The site on this target, a DUF7793 domain-containing protein from Actinomycetes, combines a hydrophobic helical face with nearby arginines and a short loop. A binder has to cover the nonpolar side chains while leaving the charged and polar groups around them either paired or in water. The structures and binding effects described here all come from computational prediction and are reasonable guesses, not measurements.

Target sequence: MATADKGYRVSWDERAGVARTDWQPGAHCDLALAKAIDEEIHALGRGRVLSLVDLRDGVQIDRDAREYFIDQNPHYRAVALVADNAPARMLANFFLGLKRGENPVRMFGSEADAIAWLQAQP

Starting nanobody (VHH): DVQLVESGGGLVQPGGSLRLSCAASGRTSSIIISGWFRQAPGKEREFVVAILKNGATEDAVSLEGRFTISRDNAKNTVYLQINSLRPEDTAVYYCASDADPDFKNMYSEEGWDYWGQGTLVTVSS

Here is the predicted structure of the unmutated complex.
Amino acid sequence: MATADKGYRVSWDERAGVARTDWQPGAHCDLALAKAIDEEIHALGRGRVLSLVDLRDGVQIDRDAREYFIDQNPHYRAVALVADNAPARMLANFFLGLKRGENPVRMFGSEADAIAWLQAQP
Amino acid sequence: DVQLVESGGGLVQPGGSLRLSCAASGRTSSIIISGWFRQAPGKEREFVVAILKNGATEDAVSLEGRFTISRDNAKNTVYLQINSLRPEDTAVYYCASDADPDFKNMYSEEGWDYWGQGTLVTVSS
Repeated sequence: MATADKGYRVSWDERAGVARTDWQPGAHCDLALAKAIDEEIHALGRGRVLSLVDLRDGVQIDRDAREYFIDQNPHYRAVALVADNAPARMLANFFLGLKRGENPVRMFGSEADAIAWLQAQP
Repeated sequence: DVQLVESGGGLVQPGGSLRLSCAASGRTSSIIISGWFRQAPGKEREFVVAILKNGATEDAVSLEGRFTISRDNAKNTVYLQINSLRPEDTAVYYCASDADPDFKNMYSEEGWDYWGQGTLVTVSS
């Protein structure tokens, strides 16, 4: 039974060793969806993961969902945000301005650079 | 509610500079993003530049870095510095802001809840 379309996809990239979060164009992430994404990443069974979040397709993330993601940062080894357009960069910069944990979060203009940086993290 | 009032428009010569101001009042602590749009005669309103509360900025690439946004949080005021003015910069300049931005719509006026009434900049030809 395939899962219903949720506007996002969490997957494990075996070659890169990273968890991916991808969005469908026009996606809207409320708090319930943010919690579901976090649960799916945990369910991958890989412990604290290197995480790649692709913001290029223009997801809208509600205020409480944004706060939730920031509060969950200690559960990740490192997070790379991929943003190659002004709206995506502004969303990524907004998240970076709210960051409260010590685990690295960084924005990249390309997926390749993001993966390389993640793979270099301890 | 937020009210926005622009000032600083006027007639300038090519190559000159101008600083526009946008004073915000009301629930200003809720503002997350501020920006400027402009509308030249016979054209649609177009995005110029935006600034986040934390200072991050994005501008329209076609403007070649001649437009700089800044803010003074103590005065609840956002500024637009326009340098090397050209006749094609003649337009009504609008300040805009939003309390819960939908960043994917930041280029479009539908992505912004609050607007000023505009200030006219005329560059002589």

Numbering is sequential along each chain and follows no antibody scheme. The target's helical face includes Ala86, Pro87, Met90, Leu91, Phe94, Gly97 and Leu98, with polar Arg89 and Asn93 alongside. Arg63 and Arg66 lie in another helical stretch, and Gly58, Val59 and Gln60 in the loop. The nanobody approaches with all three of its binding loops, CDR1, CDR2 and CDR3. Each variant is built on and compared with the parent sequence, meaning the best design up to that point.

## Variant 1: L52S+F103L+K104D

Leu52 in CDR2 rests against target Met90, Asn93 and Phe94, and Phe103 in CDR3 against target Met90, Leu91 and Phe94. Binder Lys104 only grazes target Gly26, Gly58, Gln60 and Pro87. The variant's affinity is estimated to be far lower than that of the parent sequence. No reliable bound arrangement emerges. Shrinking two hydrophobic side chains plausibly uncovers the helix, although the charge reversal could also contribute.

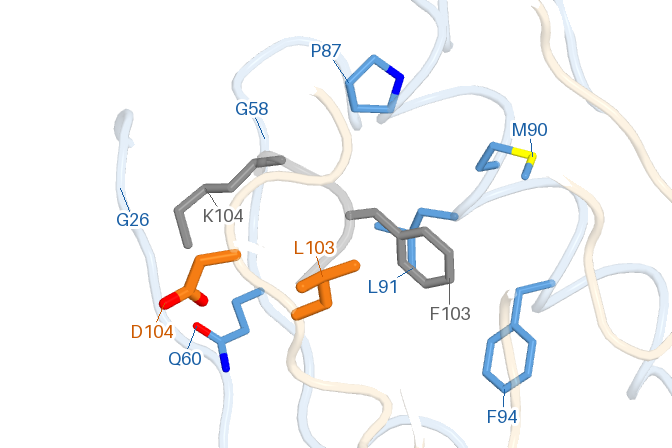
F103L and K104D are laid onto the parent's pose near target Gln60, Met90, Leu91 and Phe94, with old side chains gray, new ones orange and target residues blue. Throughout, dashed lines are the polar contacts of just the one model drawn; a bond that most other predictions lack is treated as absent in the text.

## Variant 2: E58D+F103L

Glu58 in CDR2 forms a salt bridge with target Arg89 and lies against Ala86 and Met90, while binder Phe103 covers the hydrophobic face. This variant is predicted to engage the target much less strongly than the parent does. Its placement is uncertain. Aspartate keeps the charge but may be too short for the salt bridge, and leucine lacks phenylalanine's broad ring. Either could account for the loss.

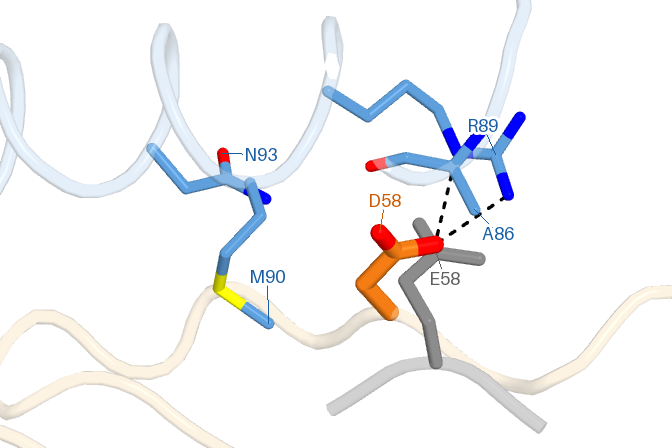
E58D is shown with target Ala86, Arg89, Met90 and Asn93.

## Variant 3: L52Y

Only binder Leu52 changes, at its seat among target Met90, Asn93 and Phe94. The variant's modelled binding underperforms the parent's by a wide margin. There is no dependable pose from which to read new contacts, but the loss belongs to this mutation alone. A long, rigid ring with a polar tip probably fits poorly in a space that suits leucine.

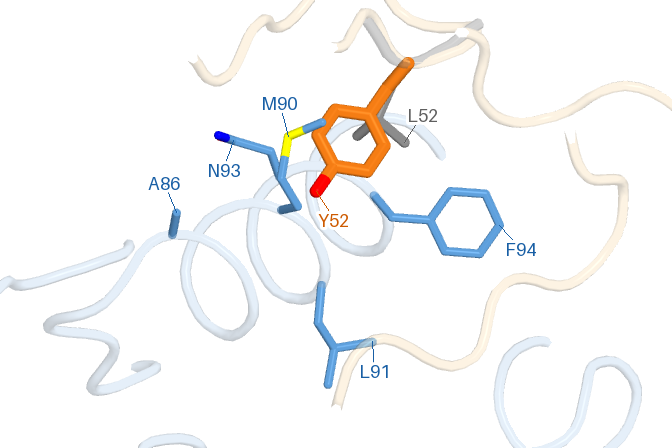
L52Y is laid onto the parent's pose beside target Met90, Asn93 and Phe94.

## Variant 4: I32N+L52S

Ile32 in CDR1 and Leu52 in CDR2 both touch target Phe94, and both become polar. In the prediction, this mutant looks like a large step backward. It finds no well-defined position on the target. Asparagine and serine are costly to bury without hydrogen-bond partners, so they likely make poor neighbours for the phenyl ring, though their effects are not separated.

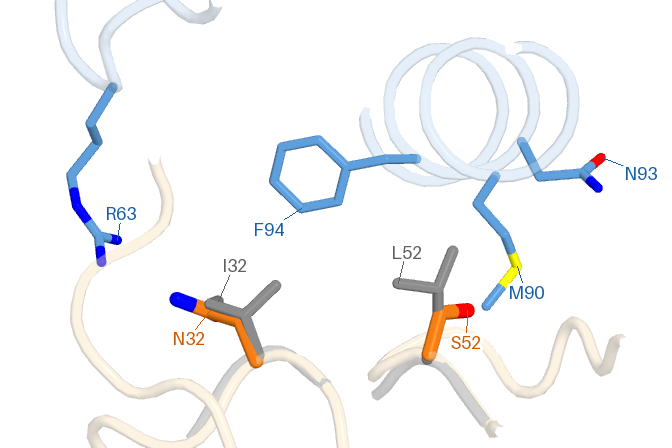
I32N and L52S are laid onto the parent's pose near target Arg63, Met90, Asn93 and Phe94.

## Variant 5: Y107M

Tyr107 in CDR3 lies over target Ala86 and Pro87, at one end of the helical face. Under Y107M, predicted affinity goes up. Met107 keeps the contact with Pro87 and gives up the one with Ala86, so the contacts alone do not explain the gain. A flexible nonpolar chain may settle more easily here than tyrosine does. Y107M joins the parent sequence.

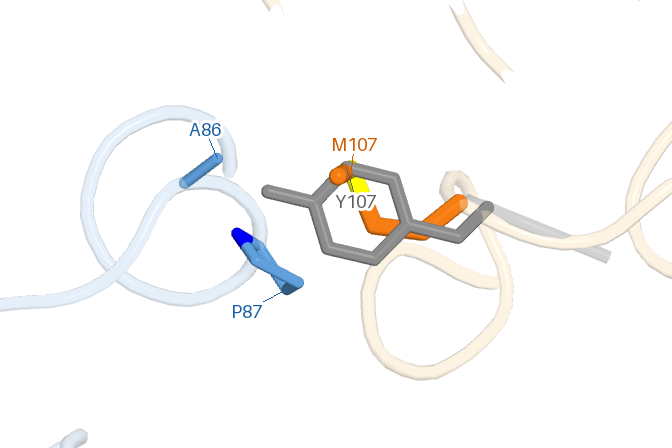
Y107M is shown with target Ala86 and Pro87.

## Variant 6: L52V+P101L+F103V

Binder Leu52 and Phe103 both meet target Met90 and Phe94, whereas Pro101 in CDR3 just brushes target Gln60. Affinity is estimated to fall far below the parent's. The complex is too uncertain to interpret. Valine is hydrophobic but may not reach the helix from either position, and removing the proline could also loosen CDR3.

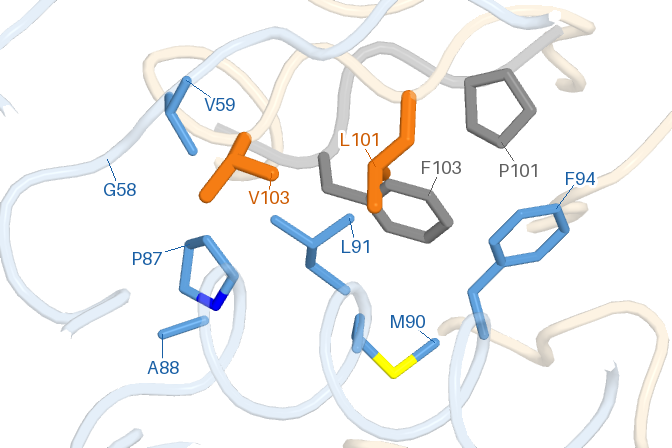
P101L and F103V appear with target Gly58, Val59, Met90, Leu91 and Phe94.

## Variant 7: L52F+T57W+F103I

Binder Leu52 and Phe103, both on the hydrophobic face, trade aliphatic and aromatic character. Thr57 in CDR2, in marginal contact with target Met90, becomes tryptophan. The variant is expected to engage the target far more weakly than the parent. No convincing pose results. All the new residues are hydrophobic, which suggests that shape matters as well as nonpolar surface.

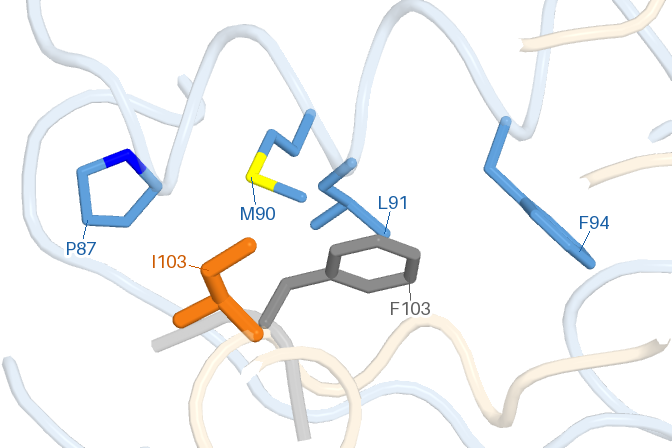
F103I is shown with target Pro87, Met90, Leu91 and Phe94.

## Variant 8: T57I

Binder Thr57, which hardly reaches target Met90, now changes alone. The variant's computed binding parallels the parent's. Ile57 makes the same glancing contact, so the added hydrophobic surface probably goes unused. The parent sequence keeps threonine.

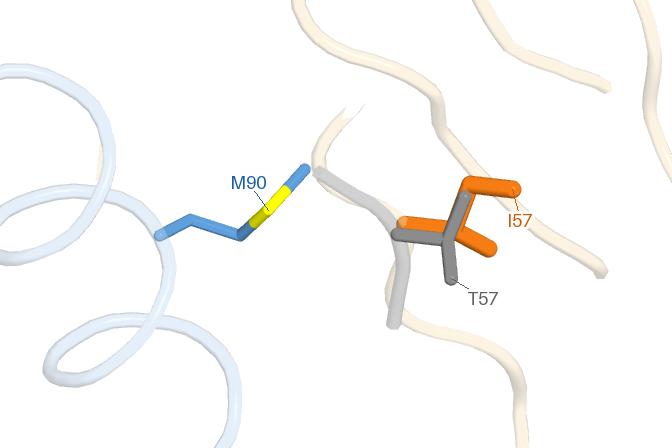
T57I is shown beside target Met90.

## Variant 9: A56N+K104F

Ala56 in CDR2 sits against target Asn93, and in the current parent Lys104 in CDR3 rests on target Gly58. As modelled, the mutant looks like a major setback. Yet Asn56 adds a hydrogen bond to Asn93, and Phe104 spreads over target Gly26, Gly58 and Val59. These contacts do not explain the loss. Burying an amide or accommodating the ring may cost more than it returns, and neither mutation is kept.

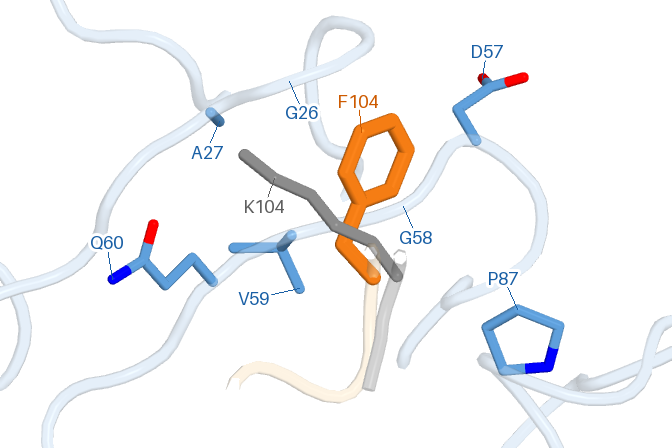
K104F appears with target Gly26, Gly58, Val59 and Gln60.

## Variant 10: K104R+M106F

In CDR3, Lys104 touches target Gly58, and Met106 touches target Pro87 and Met90. Under K104R+M106F, predicted affinity rises. Arg104 runs along target Gly58, Val59 and Gln60, hydrogen bonding to Gln60 and to the backbone of Ala27. Phe106 keeps methionine's partners and adds target Ala86. Elsewhere, binder Asn54 reaches target Gly97 and binder Met107 reaches Ala86.

Arginine's hydrogen-bond donors seem suited to the loop, and the flat ring to the nonpolar helix, but their shares of the gain are unknown. Both are carried forward.

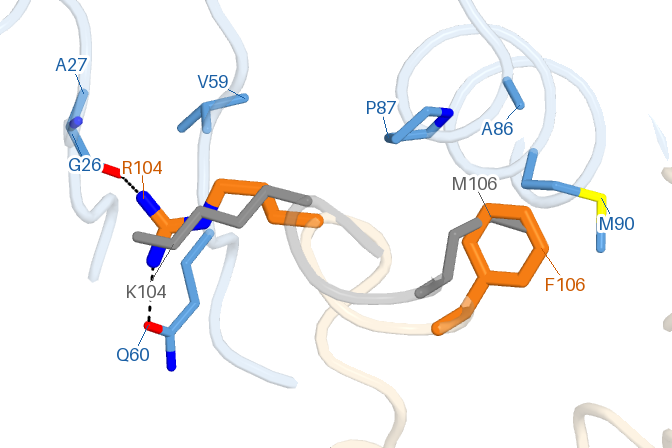
K104R and M106F are shown with target Ala27, Gln60, Ala86, Pro87 and Met90.

## Variant 11: I33Y+D100L+D102Q

Ile33 in CDR1 contacts target Met90. In CDR3, Asp100 forms a salt bridge with target Arg66, and Asp102 lies against target Gln60. The variant's estimated affinity is much lower than the parent's. Its binding mode is unresolved. Leucine cannot pair with arginine, and tyrosine may crowd Met90, so both charge and fit are possible causes.

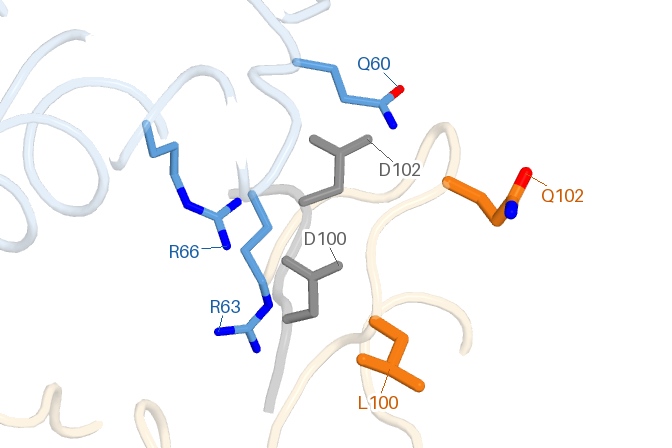
D100L and D102Q are laid onto the parent's pose near target Gln60, Arg63 and Arg66.

## Variant 12: E58M+F106W

Binder Glu58 pairs with target Arg89, and both it and binder Phe106 touch target Ala86 and Met90. This variant is predicted to engage the target far less strongly than the parent. It cannot be placed with confidence. Methionine removes the charge that complements Arg89, while tryptophan may be too large for a spot that accepts methionine or phenylalanine.

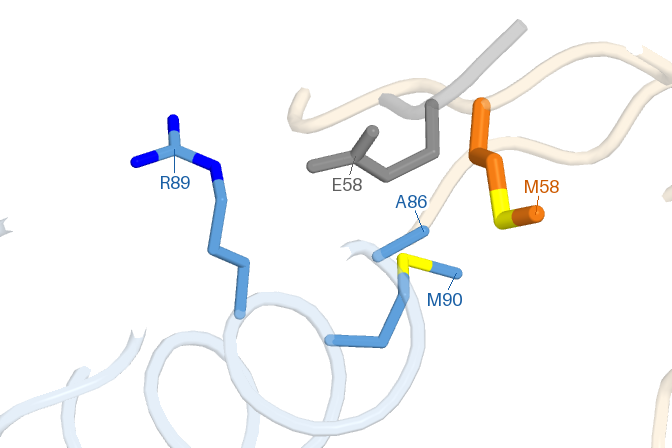
E58M is shown with target Ala86, Arg89 and Met90.

## Variant 13: N54R+D102S+F103R

Asn54 in CDR2 hydrogen bonds to the backbone of target Asn93 and touches Gly97. Binder Asp102 meets target Gln60, and binder Phe103 covers target Met90, Leu91 and Phe94. The variant's modelled binding greatly underperforms the parent's.

Arg54 keeps only the Gly97 contact, and Arg103 leaves the hydrophobic face to sit near the like charge of target Arg63. Ser102 forms a backbone hydrogen bond with target Ile61, bonds to Arg66 and, along with binder Pro101, touches Phe94. Binder Arg104 loses its bond to Ala27 and its close fit against Gln60, and binder Met107 leaves Ala86. CDR3 appears to rearrange, with new bonds that probably cannot offset the repulsion and lost nonpolar contact.

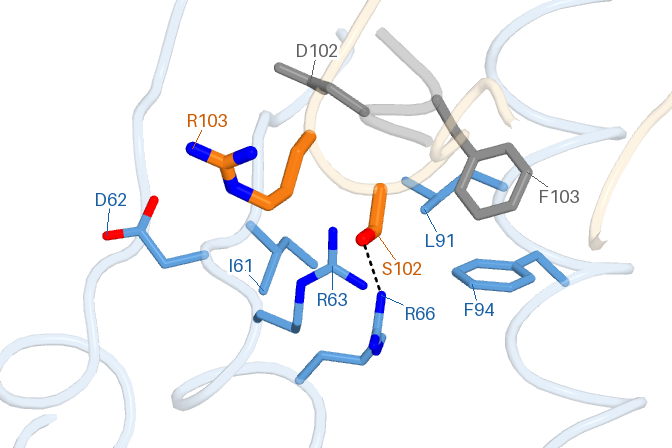
D102S and F103R are shown with the old binder laid onto the new pose, near target Ile61, Arg63, Arg66 and Phe94.

## Variant 14: I33K+D100Y

Binder Ile33 leans on target Met90, and binder Asp100 pairs with target Arg66. Computationally, this mutant looks like a long step backward. No trustworthy pose is found. The mutations would put a charge beside a nonpolar residue and remove a salt bridge. As in variant 11, these positions change together, so neither can be singled out.

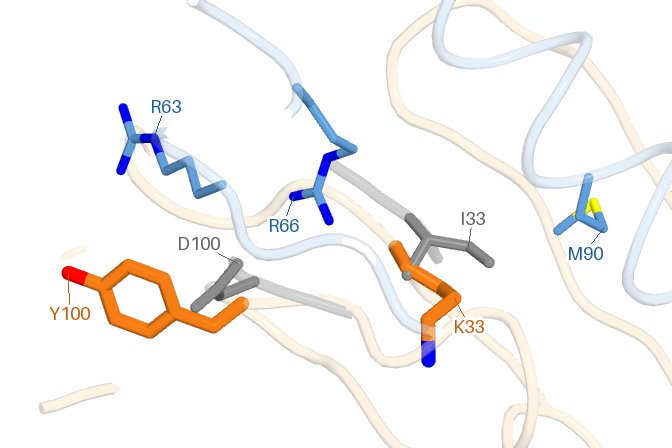
I33K and D100Y appear with target Arg63, Arg66 and Met90.

## Variant 15: K53Y+A99P+R104P

Lys53 in CDR2 has no consistent contact with the target. Ala99 in CDR3 hydrogen bonds through its backbone to target Arg63, and binder Arg104 bonds to target Ala27 and Gln60. Under these mutations, predicted affinity goes up.

Tyr53 lies across target Phe94, Gly97 and Leu98 and hydrogen bonds to the backbones of Phe94 and Leu98. Pro99 retains the bond to Arg63. Pro104 stays against target Gly58, Val59 and Gln60 without arginine's hydrogen bonds. Binder Phe103 gains contact with target Arg66, while binder Asp102 leaves Gln60. Wider coverage of the helix is a plausible reason for the gain, as is stiffening of CDR3 by the prolines, but neither is isolated. All three mutations enter the parent sequence.

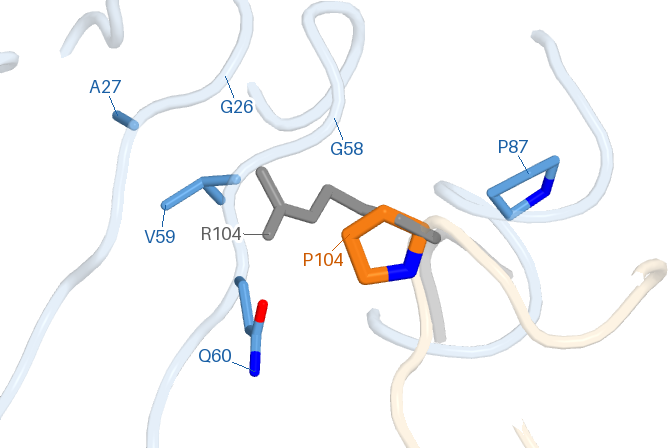
R104P is shown with target Ala27, Gly58, Val59 and Gln60.

## Variant 16: P99L

Binder Pro99 holds target Arg63 through a backbone hydrogen bond. The variant's affinity is estimated to be close to the parent's. Leu99 makes the same bond, as alanine does, which suggests that the main chain matters more here than proline's rigidity. The parent keeps Pro99.

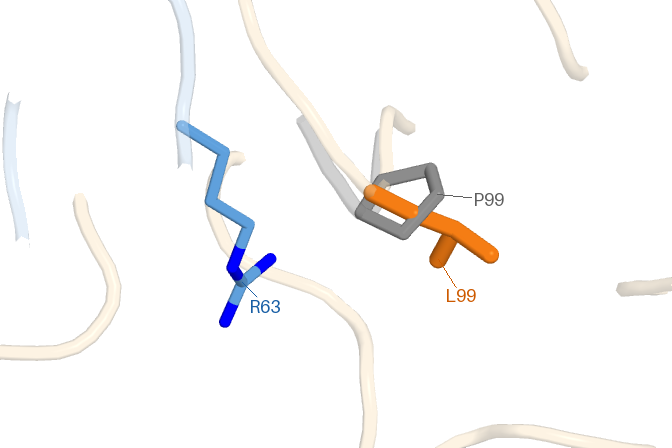
P99L is shown beside target Arg63.

## Variant 17: L52I

Binder Leu52, against target Met90, Asn93 and Phe94, becomes its isomer. The variant is predicted to engage the target about as strongly as the parent. Ile52 keeps Met90 and Phe94 but releases Asn93, which gains a contact and a hydrogen bond from binder Asn54. Binder Pro104 loses touch with target Gly58. Matching leucine's size and aliphatic character probably preserves the fit. Leu52 stays.

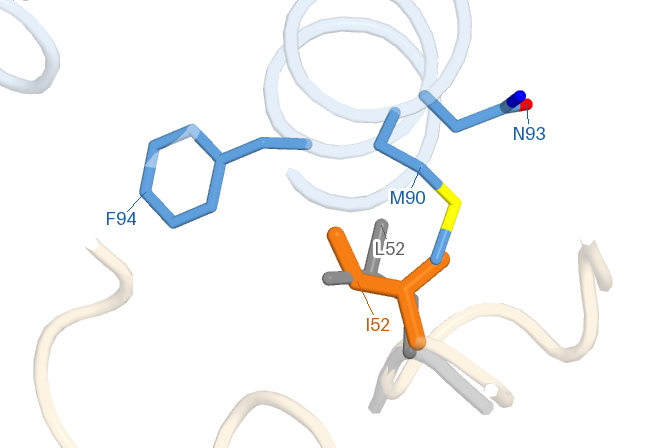
L52I is shown with target Met90, Asn93 and Phe94.

## The resulting design

The best design overall is variant 15, which differs from the start by K53Y+A99P+K104P+M106F+Y107M. It is predicted to bind far better than the starting nanobody, and its interface is modelled with confidence.

Final sequence: DVQLVESGGGLVQPGGSLRLSCAASGRTSSIIISGWFRQAPGKEREFVVAILYNGATEDAVSLEGRFTISRDNAKNTVYLQINSLRPEDTAVYYCASDPDPDFPNFMSEEGWDYWGQGTLVTVSS

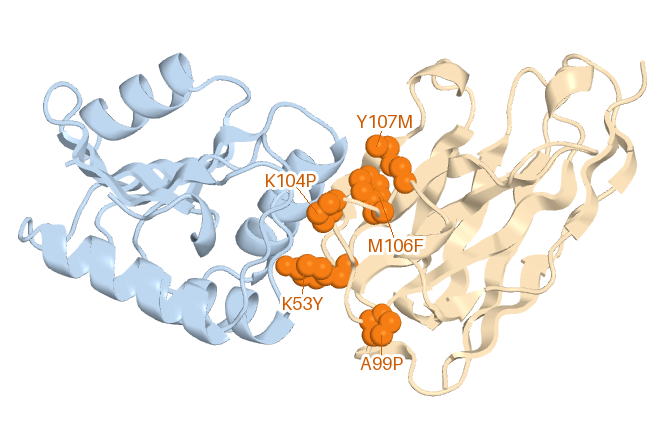
The whole final complex has the target in pale blue, the binder in pale orange and the side chains that differ from the start as orange spheres.

## What this target wants from a binder

The predictions favor a closely fitted hydrophobic cover over target Met90 and Phe94, supplied by binder Ile32, Ile33, Leu52 and Phe103. Position 52 has the most direct evidence, accepting leucine or isoleucine but not tyrosine. Phenylalanine is the prudent choice at 103, since every variant replacing it fares far worse, although each also carries other mutations.

Around that core, the favored design extends along the helix, with binder Tyr53 toward target Leu98 and nonpolar Phe106 and Met107 over target Ala86 and Pro87. It keeps binder Glu58 and Asp100 opposite target Arg89 and Arg66, and binder Asn54 and the small Ala56 beside target Asn93. Binder positions 57 and 99 show some latitude, and both arginine and proline at 104 occur in improved variants.

The predictions argue against combinations that shrink the core residues, make them polar or charged, or disturb the salt bridges. Extra bulk and extra contacts do not by themselves bring stronger modelled binding. The gains come from changes around the rim that leave the core and its charge pairs intact.